Shaping a minibinder for small ubiquitin-related modifier

Our target is small ubiquitin-related modifier, from Tetrapoda.

Target sequence: MAHEKPEEGVKTESNDYIDLKVVGQDGSVVQFKIKRHTPLSKLIKAYCERQGLSMRQIRFQFDGQPLNERDTAAQLEMETEDTVDVFQQQVGAGCGGVCL

Starting minibinder: SLLLRKERDKISIEILNIFIEILEKNKDSKNIKEIINTIIRIYKLMIEQYVPKEASLEAKEKMLKLADLIFDLQDKHGIEDNNIFIVMVQQ

Co-folded model of the target and the binder:
């Protein structure tokens, strides 16, 4: 039957990239284009640098779940136009006497 | 002001067009990794100085095209950099 020729010089590796939106509580939006395998910690760092925020002062969520340092868009099955929400880090008195 | 924004937008579009042309003409160059890295560094400076708040549609389209081209070339040449691009900022 017909011989199917594989694609020359390129092997499997996805160049899959998506557009993500990061939305602050003030309604601000920053749109990023990233590779799906890029650690979302890089997104967080870029957002904080752009907005003049400290990473210690805020937390990031996707679908109501906190983002972990090594999460990627691929792992969380994010799609283009998905939204990451930014919230103020909660500061409490009485954190059990061990945390700061 | 609107005038400063139009000037910044025009300059950004010219820079982006130059970057796209450089990459397209050098897509098979042995120096493509260094070319990409230089363009990314300048792009980051451009974004910091020429913040694309409400950038024109043309500027946004060029930013997206540049990002796609860089990602495609990195994948084609086996360059393992995890760059990200800011494309739009809105209040």
């Amino acid at each position: 039957m017909a011989h199917e020729k594989p694609e020359e010089g390129v092997k499997t590796e996805s160049n899959d990239y998506i557009d993500l939106k990061v939305v602050g509580q003030d309604g601000s939006v920053v749109q990023f284009k990233i590779k799906r395998h890029t650690p979302l910690s890089k997104l967080i760092k870029a957002y904080c640098e752009r907005q003049g925020l400290s990473m210690r002062q805020i937390r990031f969520q996707f679908d109501g779940q906190p983002l972990n340092e090594r999460d990627t868009a691929a792992q969380l099955e994010m799609e283009t136009e998905d939204t990451v929400d930014v919230f103020q880090q909660q500061v409490g008195a009485g954190c059990g006497g061990v945390c700061l | 002001s609107l005038l400063l924004r139009k000037e910044r937008d025009k300059i950004s579009i010219e820079i982006l067009n130059i970057f796209i042309e450089i990459l397209e003409k050098n897509k098979d160059s042995k120096n493509i990794k260094e070319i990409i890295n230089t363009i990314i560094r300048i792009y980051k400076l451009m974004i910091e100085q020429y913040v694309p708040k409400e950038a024109s549609l043309e500027a946004k389209e060029k930013m997206l095209k540049l990002a796609d081209l860089i990602f495609d070339l990195q994948d084609k040449h086996g360059i393992e950099d995890n760059n990200i691009f800011i494309v739009m900022v809105q209040q």

Every structure and outcome here is a model's prediction, and none has been tested by experiment.

The first candidate changes the binder's leucine 64 to methionine and isoleucine 86 to histidine. Leu64, in the third helix, rests against the target's Lys33, while Ile86, in a loop, lies on the target's Phe32 and Arg50. Predicted affinity sinks below that of the starting design, which we keep. No reliable pose emerges. Polar histidine may suit Phe32 poorly, but either replacement could be responsible.

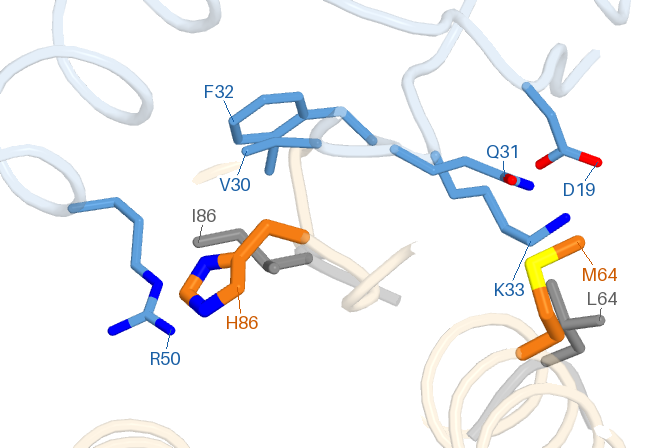
Isoleucine 86 to histidine and leucine 64 to methionine near the target's Phe32, Lys33 and Arg50, with old side chains gray, new ones orange and target residues blue. The close-ups each come from a single predicted structure, whose polar contacts are dashed; the discussion ignores those that don't recur across predictions.

Next come aspartate 68 to serine and asparagine 83 to tyrosine. Asp68, on the third helix, touches the target's Tyr17 and forms a salt bridge with its Lys33; loop residue Asn83 grazes the target's Thr38. The predicted verdict for binding is essentially no change, so the starting design stays. Ser68 still touches Tyr17 and hydrogen-bonds to Lys33, perhaps making up for the salt bridge. Tyr83 finds no lasting contact.

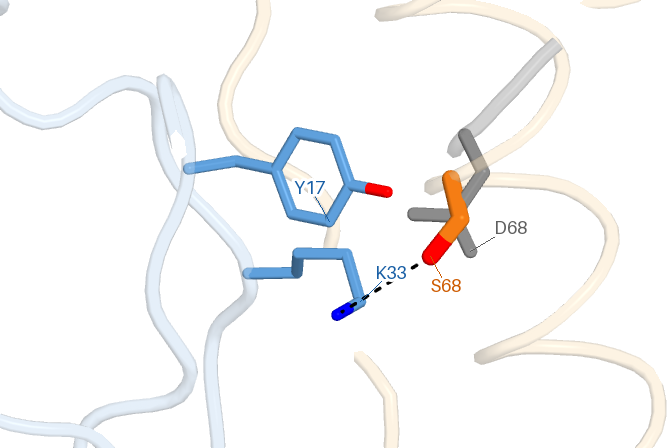
Aspartate 68 to serine beside the target's Tyr17 and Lys33.

Now we try alanine 59 to glutamine and isoleucine 84 to aspartate. Ala59, in the third helix, has no steady partner, while Ile84 packs from its loop against the target's Phe32, Ile34 and Ala46. Set against the starting design, this candidate is predicted to bind far better, and it becomes the best design so far. Asp84 forms a salt bridge with the target's Lys42, while Gln59 stays out of contact. The pose also shifts, and the binder's terminal strand pairs with the target's strand in a new register. The new charge pair plausibly favors this arrangement, although the replacements are not tested separately.

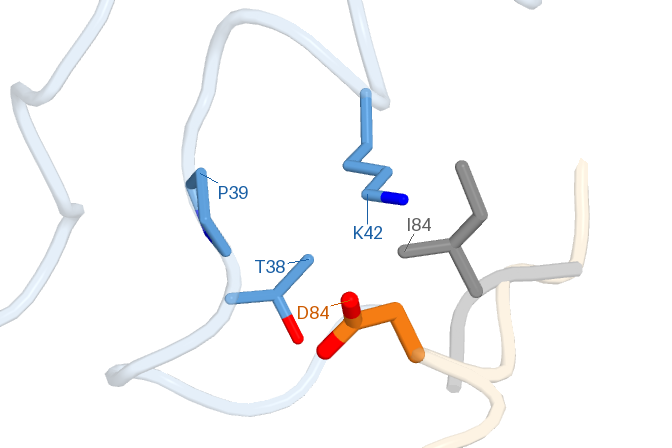
Isoleucine 84 to aspartate near the target's Thr38, Pro39 and Lys42, with the old binder laid onto the new pose.

From there we take leucine 64 to glutamate and aspartate 72 to isoleucine, both in the third helix. Leu64 now touches the target's Gln31 and Lys33, and Asp72 hydrogen-bonds to its Tyr17. With these applied, binding is expected to be greatly reduced, and we discard them. The model cannot place the binder with confidence. Isoleucine cannot make that hydrogen bond, and glutamate may cover Lys33's hydrocarbon stem less well than leucine.

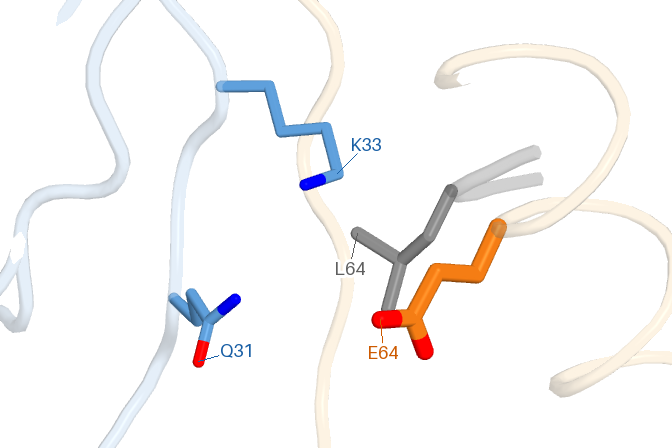
Leucine 64 to glutamate beside the target's Gln31 and Lys33.

Consider aspartate 68 to glutamate with phenylalanine 71 to aspartate. Asp68 bonds to the target's Tyr17 and Lys33, and Phe71, a helical turn along, lies across the target's Tyr17, Lys33, Ile34 and Lys35. Of the two designs, the better predicted binder is by far the one we already have. The candidate has no dependable pose. Nearby lysines might seem to invite an acid, but aspartate probably cannot replace the ring's broad packing.

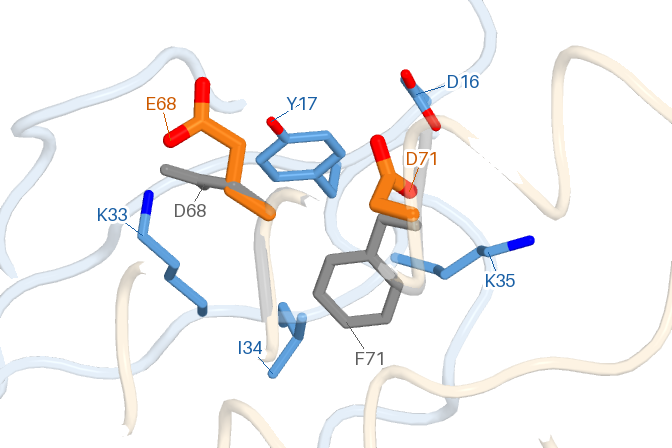
Phenylalanine 71 to aspartate and aspartate 68 to glutamate, laid onto the earlier pose near the target's Tyr17 and Lys33 to Lys35.

The next candidate carries aspartate 84 to phenylalanine and glutamine 91 to arginine. Asp84 pairs with the target's Lys42, and Gln91, at the binder's tip, hydrogen-bonds to the target's Val29 backbone and to its Gln31. Together these strongly disfavor binding in the model, and neither is kept. Phe84 settles on the target's Phe32, Ile34 and Ala46, much as isoleucine did, the original strand pairing returns, and Arg91 hardly reaches the target. A large hydrophobic residue at 84 may pull the binder into the less favorable register.

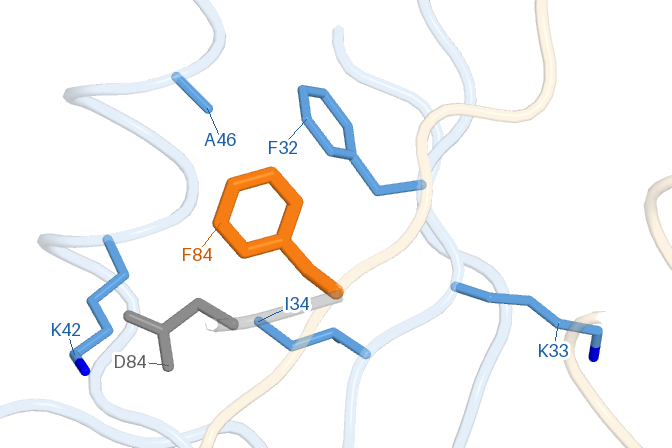
Aspartate 84 to phenylalanine near the target's Phe32, Ile34, Lys42 and Ala46, with the old binder laid onto the new pose.

We turn to leucine 64 to isoleucine and aspartate 72 to glutamate. Leu64 covers the target's Gln31 and Lys33, and Asp72 bonds to its Tyr17. Predicted affinity falls far below the best design so far, which stands. Ile64 touches only Lys33, Glu72 merely brushes Tyr17, and the binder's Asp68 loses its own bond to that tyrosine. Both replacements preserve chemical character, so shape and reach seem to matter.

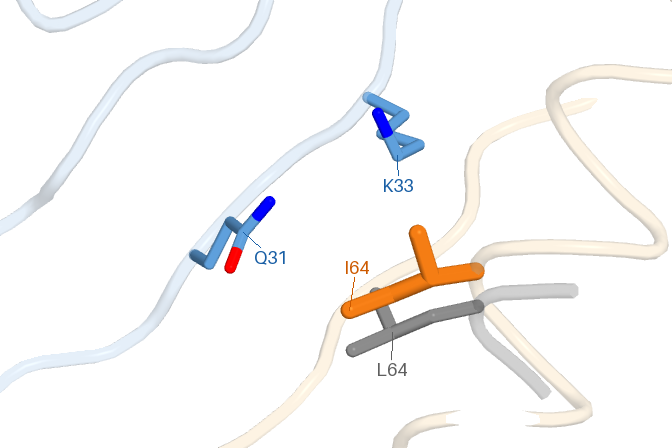
Leucine 64 to isoleucine beside the target's Gln31 and Lys33.

On the same helix we try alanine 67 to glutamate and glutamine 74 to serine. Ala67 sits against the target's Lys33, and Gln74 touches and hydrogen-bonds to its Lys35. The computed verdict is severe impairment of binding, so we drop both. No trustworthy pose results. Glutamate may be too large for alanine's space, and serine too short to reach Lys35.

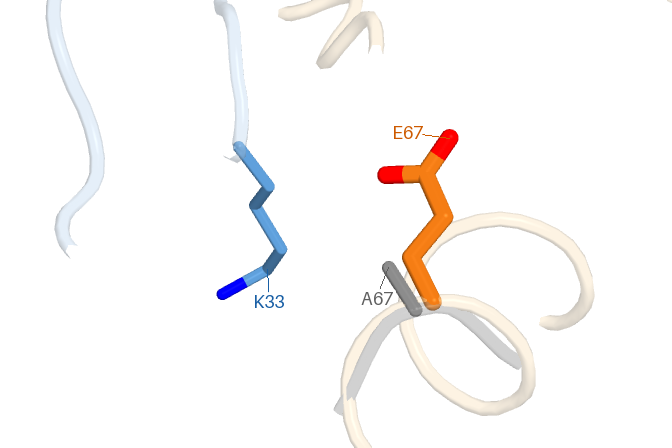
Alanine 67 to glutamate, laid onto the earlier pose beside the target's Lys33.

Next are alanine 67 to valine and methionine 88 to glutamine. Ala67 abuts the target's Lys33, while Met88 extends from the binder's strand to the target's Val30, Phe32, Ala46 and Arg50. Against the best design so far, predicted binding is much inferior, and we move on without them. The placement is uncertain. Glutamine would put a polar amide in a largely hydrophobic groove, and valine could crowd Lys33.

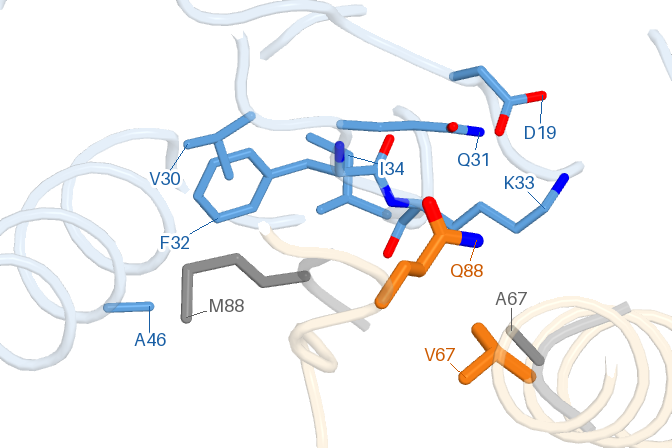
Methionine 88 to glutamine and alanine 67 to valine, laid onto the earlier pose near the target's Val30, Phe32, Lys33 and Ala46.

Now take aspartate 72 to phenylalanine and phenylalanine 85 to histidine. Asp72 hydrogen-bonds to the target's Tyr17, whereas loop residue Phe85 only skims the target's Lys33 and Ile34. With both applied, modelled binding is sharply reduced, and neither goes forward. We get no convincing pose. Losing the bond to Tyr17 is one plausible cause, though histidine may also unsettle the loop.

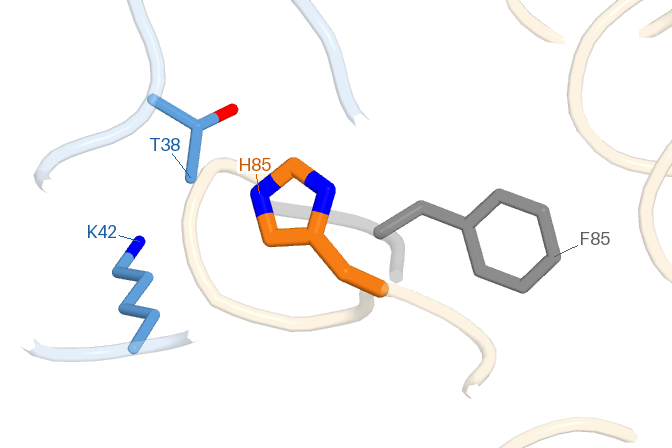
Phenylalanine 85 to histidine near the target's Thr38 and Lys42.

Another candidate pairs leucine 64 to glutamate with alanine 67 to phenylalanine. Both original residues touch the target's Lys33, and Leu64 also meets its Gln31. The better predicted binder, by a wide margin, remains the best design so far. The model settles on no clear arrangement. Every larger residue tried at 67 has accompanied a steep loss, suggesting tight space, though always alongside another replacement.

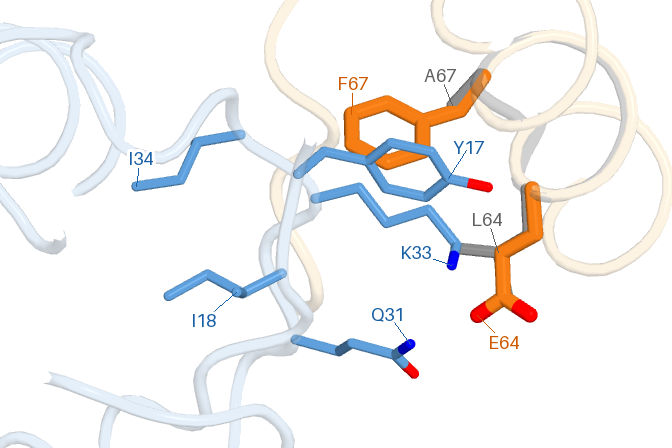
Leucine 64 to glutamate and alanine 67 to phenylalanine, laid onto the earlier pose near the target's Tyr17, Gln31 and Lys33.

Here we combine valine 51 to threonine, aspartate 84 to proline and glutamine 91 to isoleucine. Val51, in a loop, makes a backbone hydrogen bond with the target's Arg50; Asp84 pairs with the target's Lys42, and Gln91 bonds to its Val29 and Gln31. The combination is predicted to disfavor binding, and we leave it. Thr51 loses contact, Pro84 touches Lys42 without a salt bridge, and Ile91 keeps the backbone bond while packing on the target's Lys21, Val29 and Gln31. The added packing apparently fails to repay the lost polar bonds.

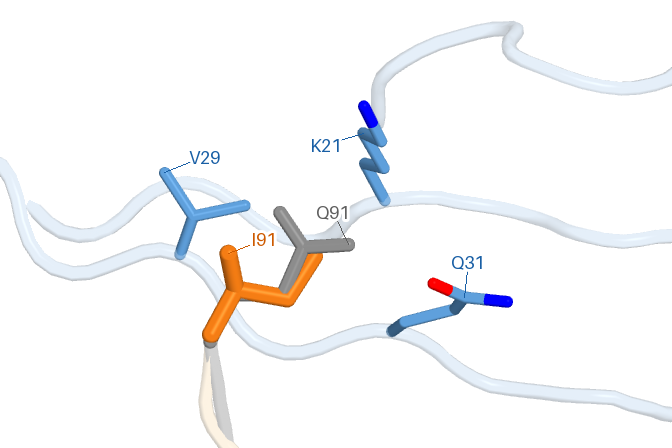
Glutamine 91 to isoleucine beside the target's Lys21, Val29 and Gln31.

We then try glutamate 14 to lysine in the first helix, tyrosine 43 to leucine in the second, and asparagine 83 to tyrosine in the loop. None of the original residues steadily touches the target. Predicted affinity rises above the best design so far, and we carry all three forward. The new residues make no lasting contact either, but the binder's Tyr50 now meets the target's Arg50, and its Met88 reaches the target's Tyr47. The effect seems indirect, and the contacts do not reveal which replacement matters.

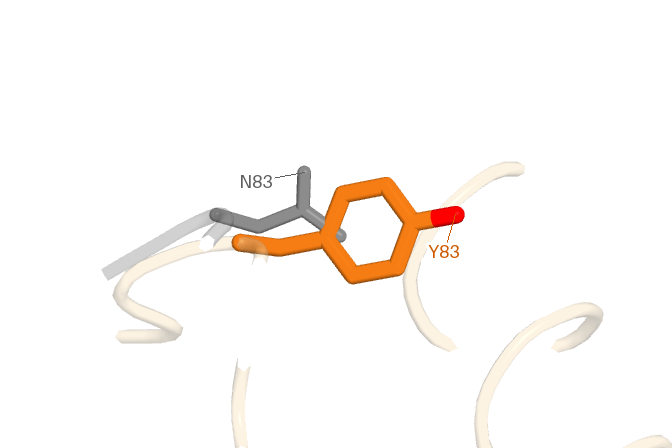
Asparagine 83 to tyrosine, with no target residue close enough to be drawn.

Next come aspartate 68 to glutamine and methionine 88 to isoleucine. Asp68 has its salt bridge with the target's Lys33, and Met88 spans the target's Val30, Phe32, Ala46, Tyr47 and Arg50. The predicted verdict is heavy impairment of binding, so both are set aside. No secure pose is found. Branched isoleucine may lack methionine's flexible reach. Glutamine also removes a charge, though serine at 68 was tolerated in the starting pose.

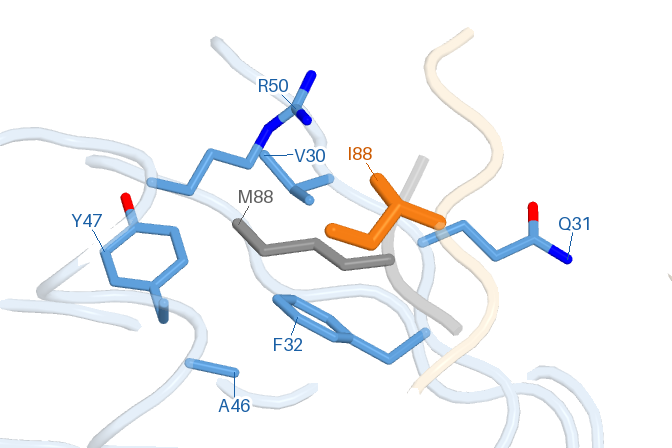
Methionine 88 to isoleucine among the target's Val30, Phe32, Ala46, Tyr47 and Arg50.

Consider phenylalanine 71 to isoleucine with aspartate 84 to alanine. Phe71 covers the target's Tyr17 and Lys33 to Lys35, and Asp84 rests against its Lys42. Compared with the best design so far, predicted binding is far inferior, and we keep neither. Again the binder cannot be placed reliably. Hydrophobicity alone may not substitute for a flat ring, and alanine gives up the charge beside Lys42.

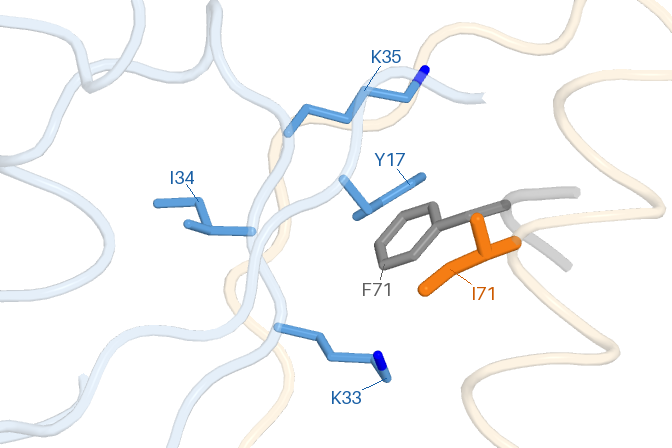
Phenylalanine 71 to isoleucine beside the target's Tyr17, Lys33, Ile34 and Lys35.

Now we change isoleucine 47 to glycine and aspartate 75 to glutamate. Loop residue Ile47 just brushes the target's Arg50, and Asp75, on the third helix, lies near the like-charged Asp16 of the target. With these applied, binding is predicted to be enhanced, giving a new best design so far. Gly47 makes no steady contact, and Glu75 packs against Asp16, its extra length perhaps letting the charges separate. The binder's Asp81 and Tyr83 also engage the target's Lys35, and Asn82 gains a backbone bond with the target's Lys42. Either replacement could be behind the gain.

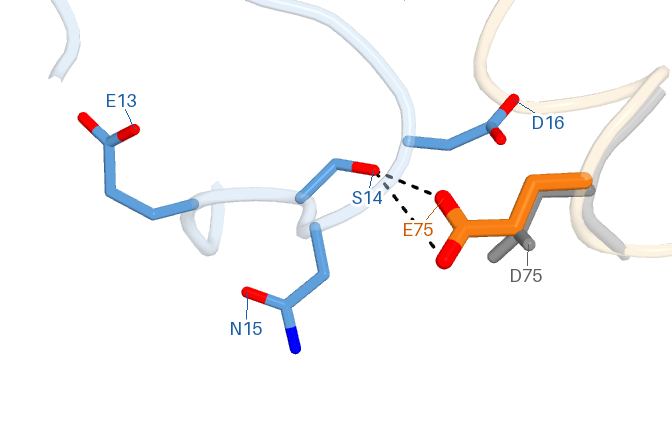
Aspartate 75 to glutamate near the target's Glu13, Ser14, Asn15 and Asp16.

We follow with phenylalanine 71 to tyrosine, aspartate 72 to asparagine and glutamine 74 to asparagine. Phe71 covers the target's Tyr17 and Lys33 to Lys35, Asp72 bonds to Tyr17, and Gln74 bonds to Lys35. Of the two designs, the better predicted binder is the best design so far, which we retain. Tyr71 keeps the ring's packing and adds a hydrogen bond to Lys33's backbone. But Asn72 scarcely touches Tyr17, Asn74 loses contact, and the binder's Asp81 loses its salt bridge, which together probably outweigh that bond.

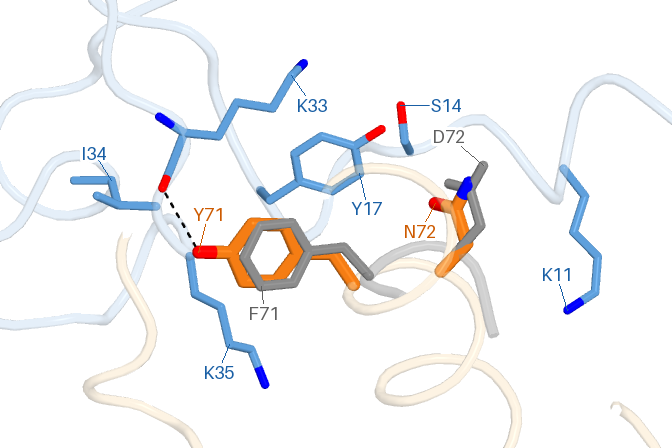
Phenylalanine 71 to tyrosine and aspartate 72 to asparagine near the target's Ser14, Tyr17, Lys33 and Lys35.

The best design overall therefore carries Lys14, Leu43, Gly47, Gln59, Glu75, Tyr83 and Asp84. It is predicted to bind far better than the start, with a confidently modelled interface.

Final sequence: SLLLRKERDKISIKILNIFIEILEKNKDSKNIKEIINTIIRILKLMGEQYVPKEASLEQKEKMLKLADLIFDLQEKHGIEDNYDFIVMVQQ

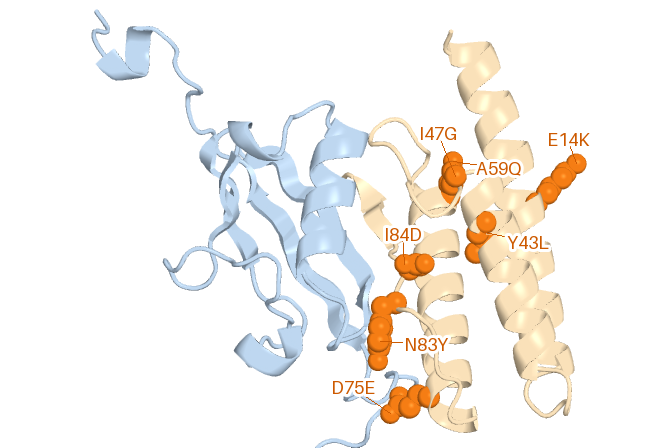
The final complex, with the target pale blue, the binder pale orange and side chains that differ from the start as orange spheres.

So what does this target want? The predictions favor a binder strand whose residues 87, 89 and 91 pair with the backbone of the target's Lys33, Gln31 and Val29. Beside it, the binder's Ile86 and long, flexible Met88 fill the hydrophobic groove around the target's Phe32. In the preceding loop, they favor acids at 81 and 84 for the target's Lys35 and Lys42, with the binder's Tyr83 packed alongside.

On the binder's third helix, they favor leucine at 64, a small residue at 67 and aspartate at 68 around the target's Lys33, and an aromatic ring at 71. Aspartate at 72 and glutamine at 74 supply hydrogen bonds to the target's Tyr17 and Lys35, while glutamate at 75 rests against its Asp16.

Because replacements came in groups, these preferences remain inferences. Still, the predictions argue against bulk at 67, acids at 64 or 71, polar residues in the groove, a large hydrophobic residue at 84, and casual changes to the reach of side chains that already make hydrogen bonds.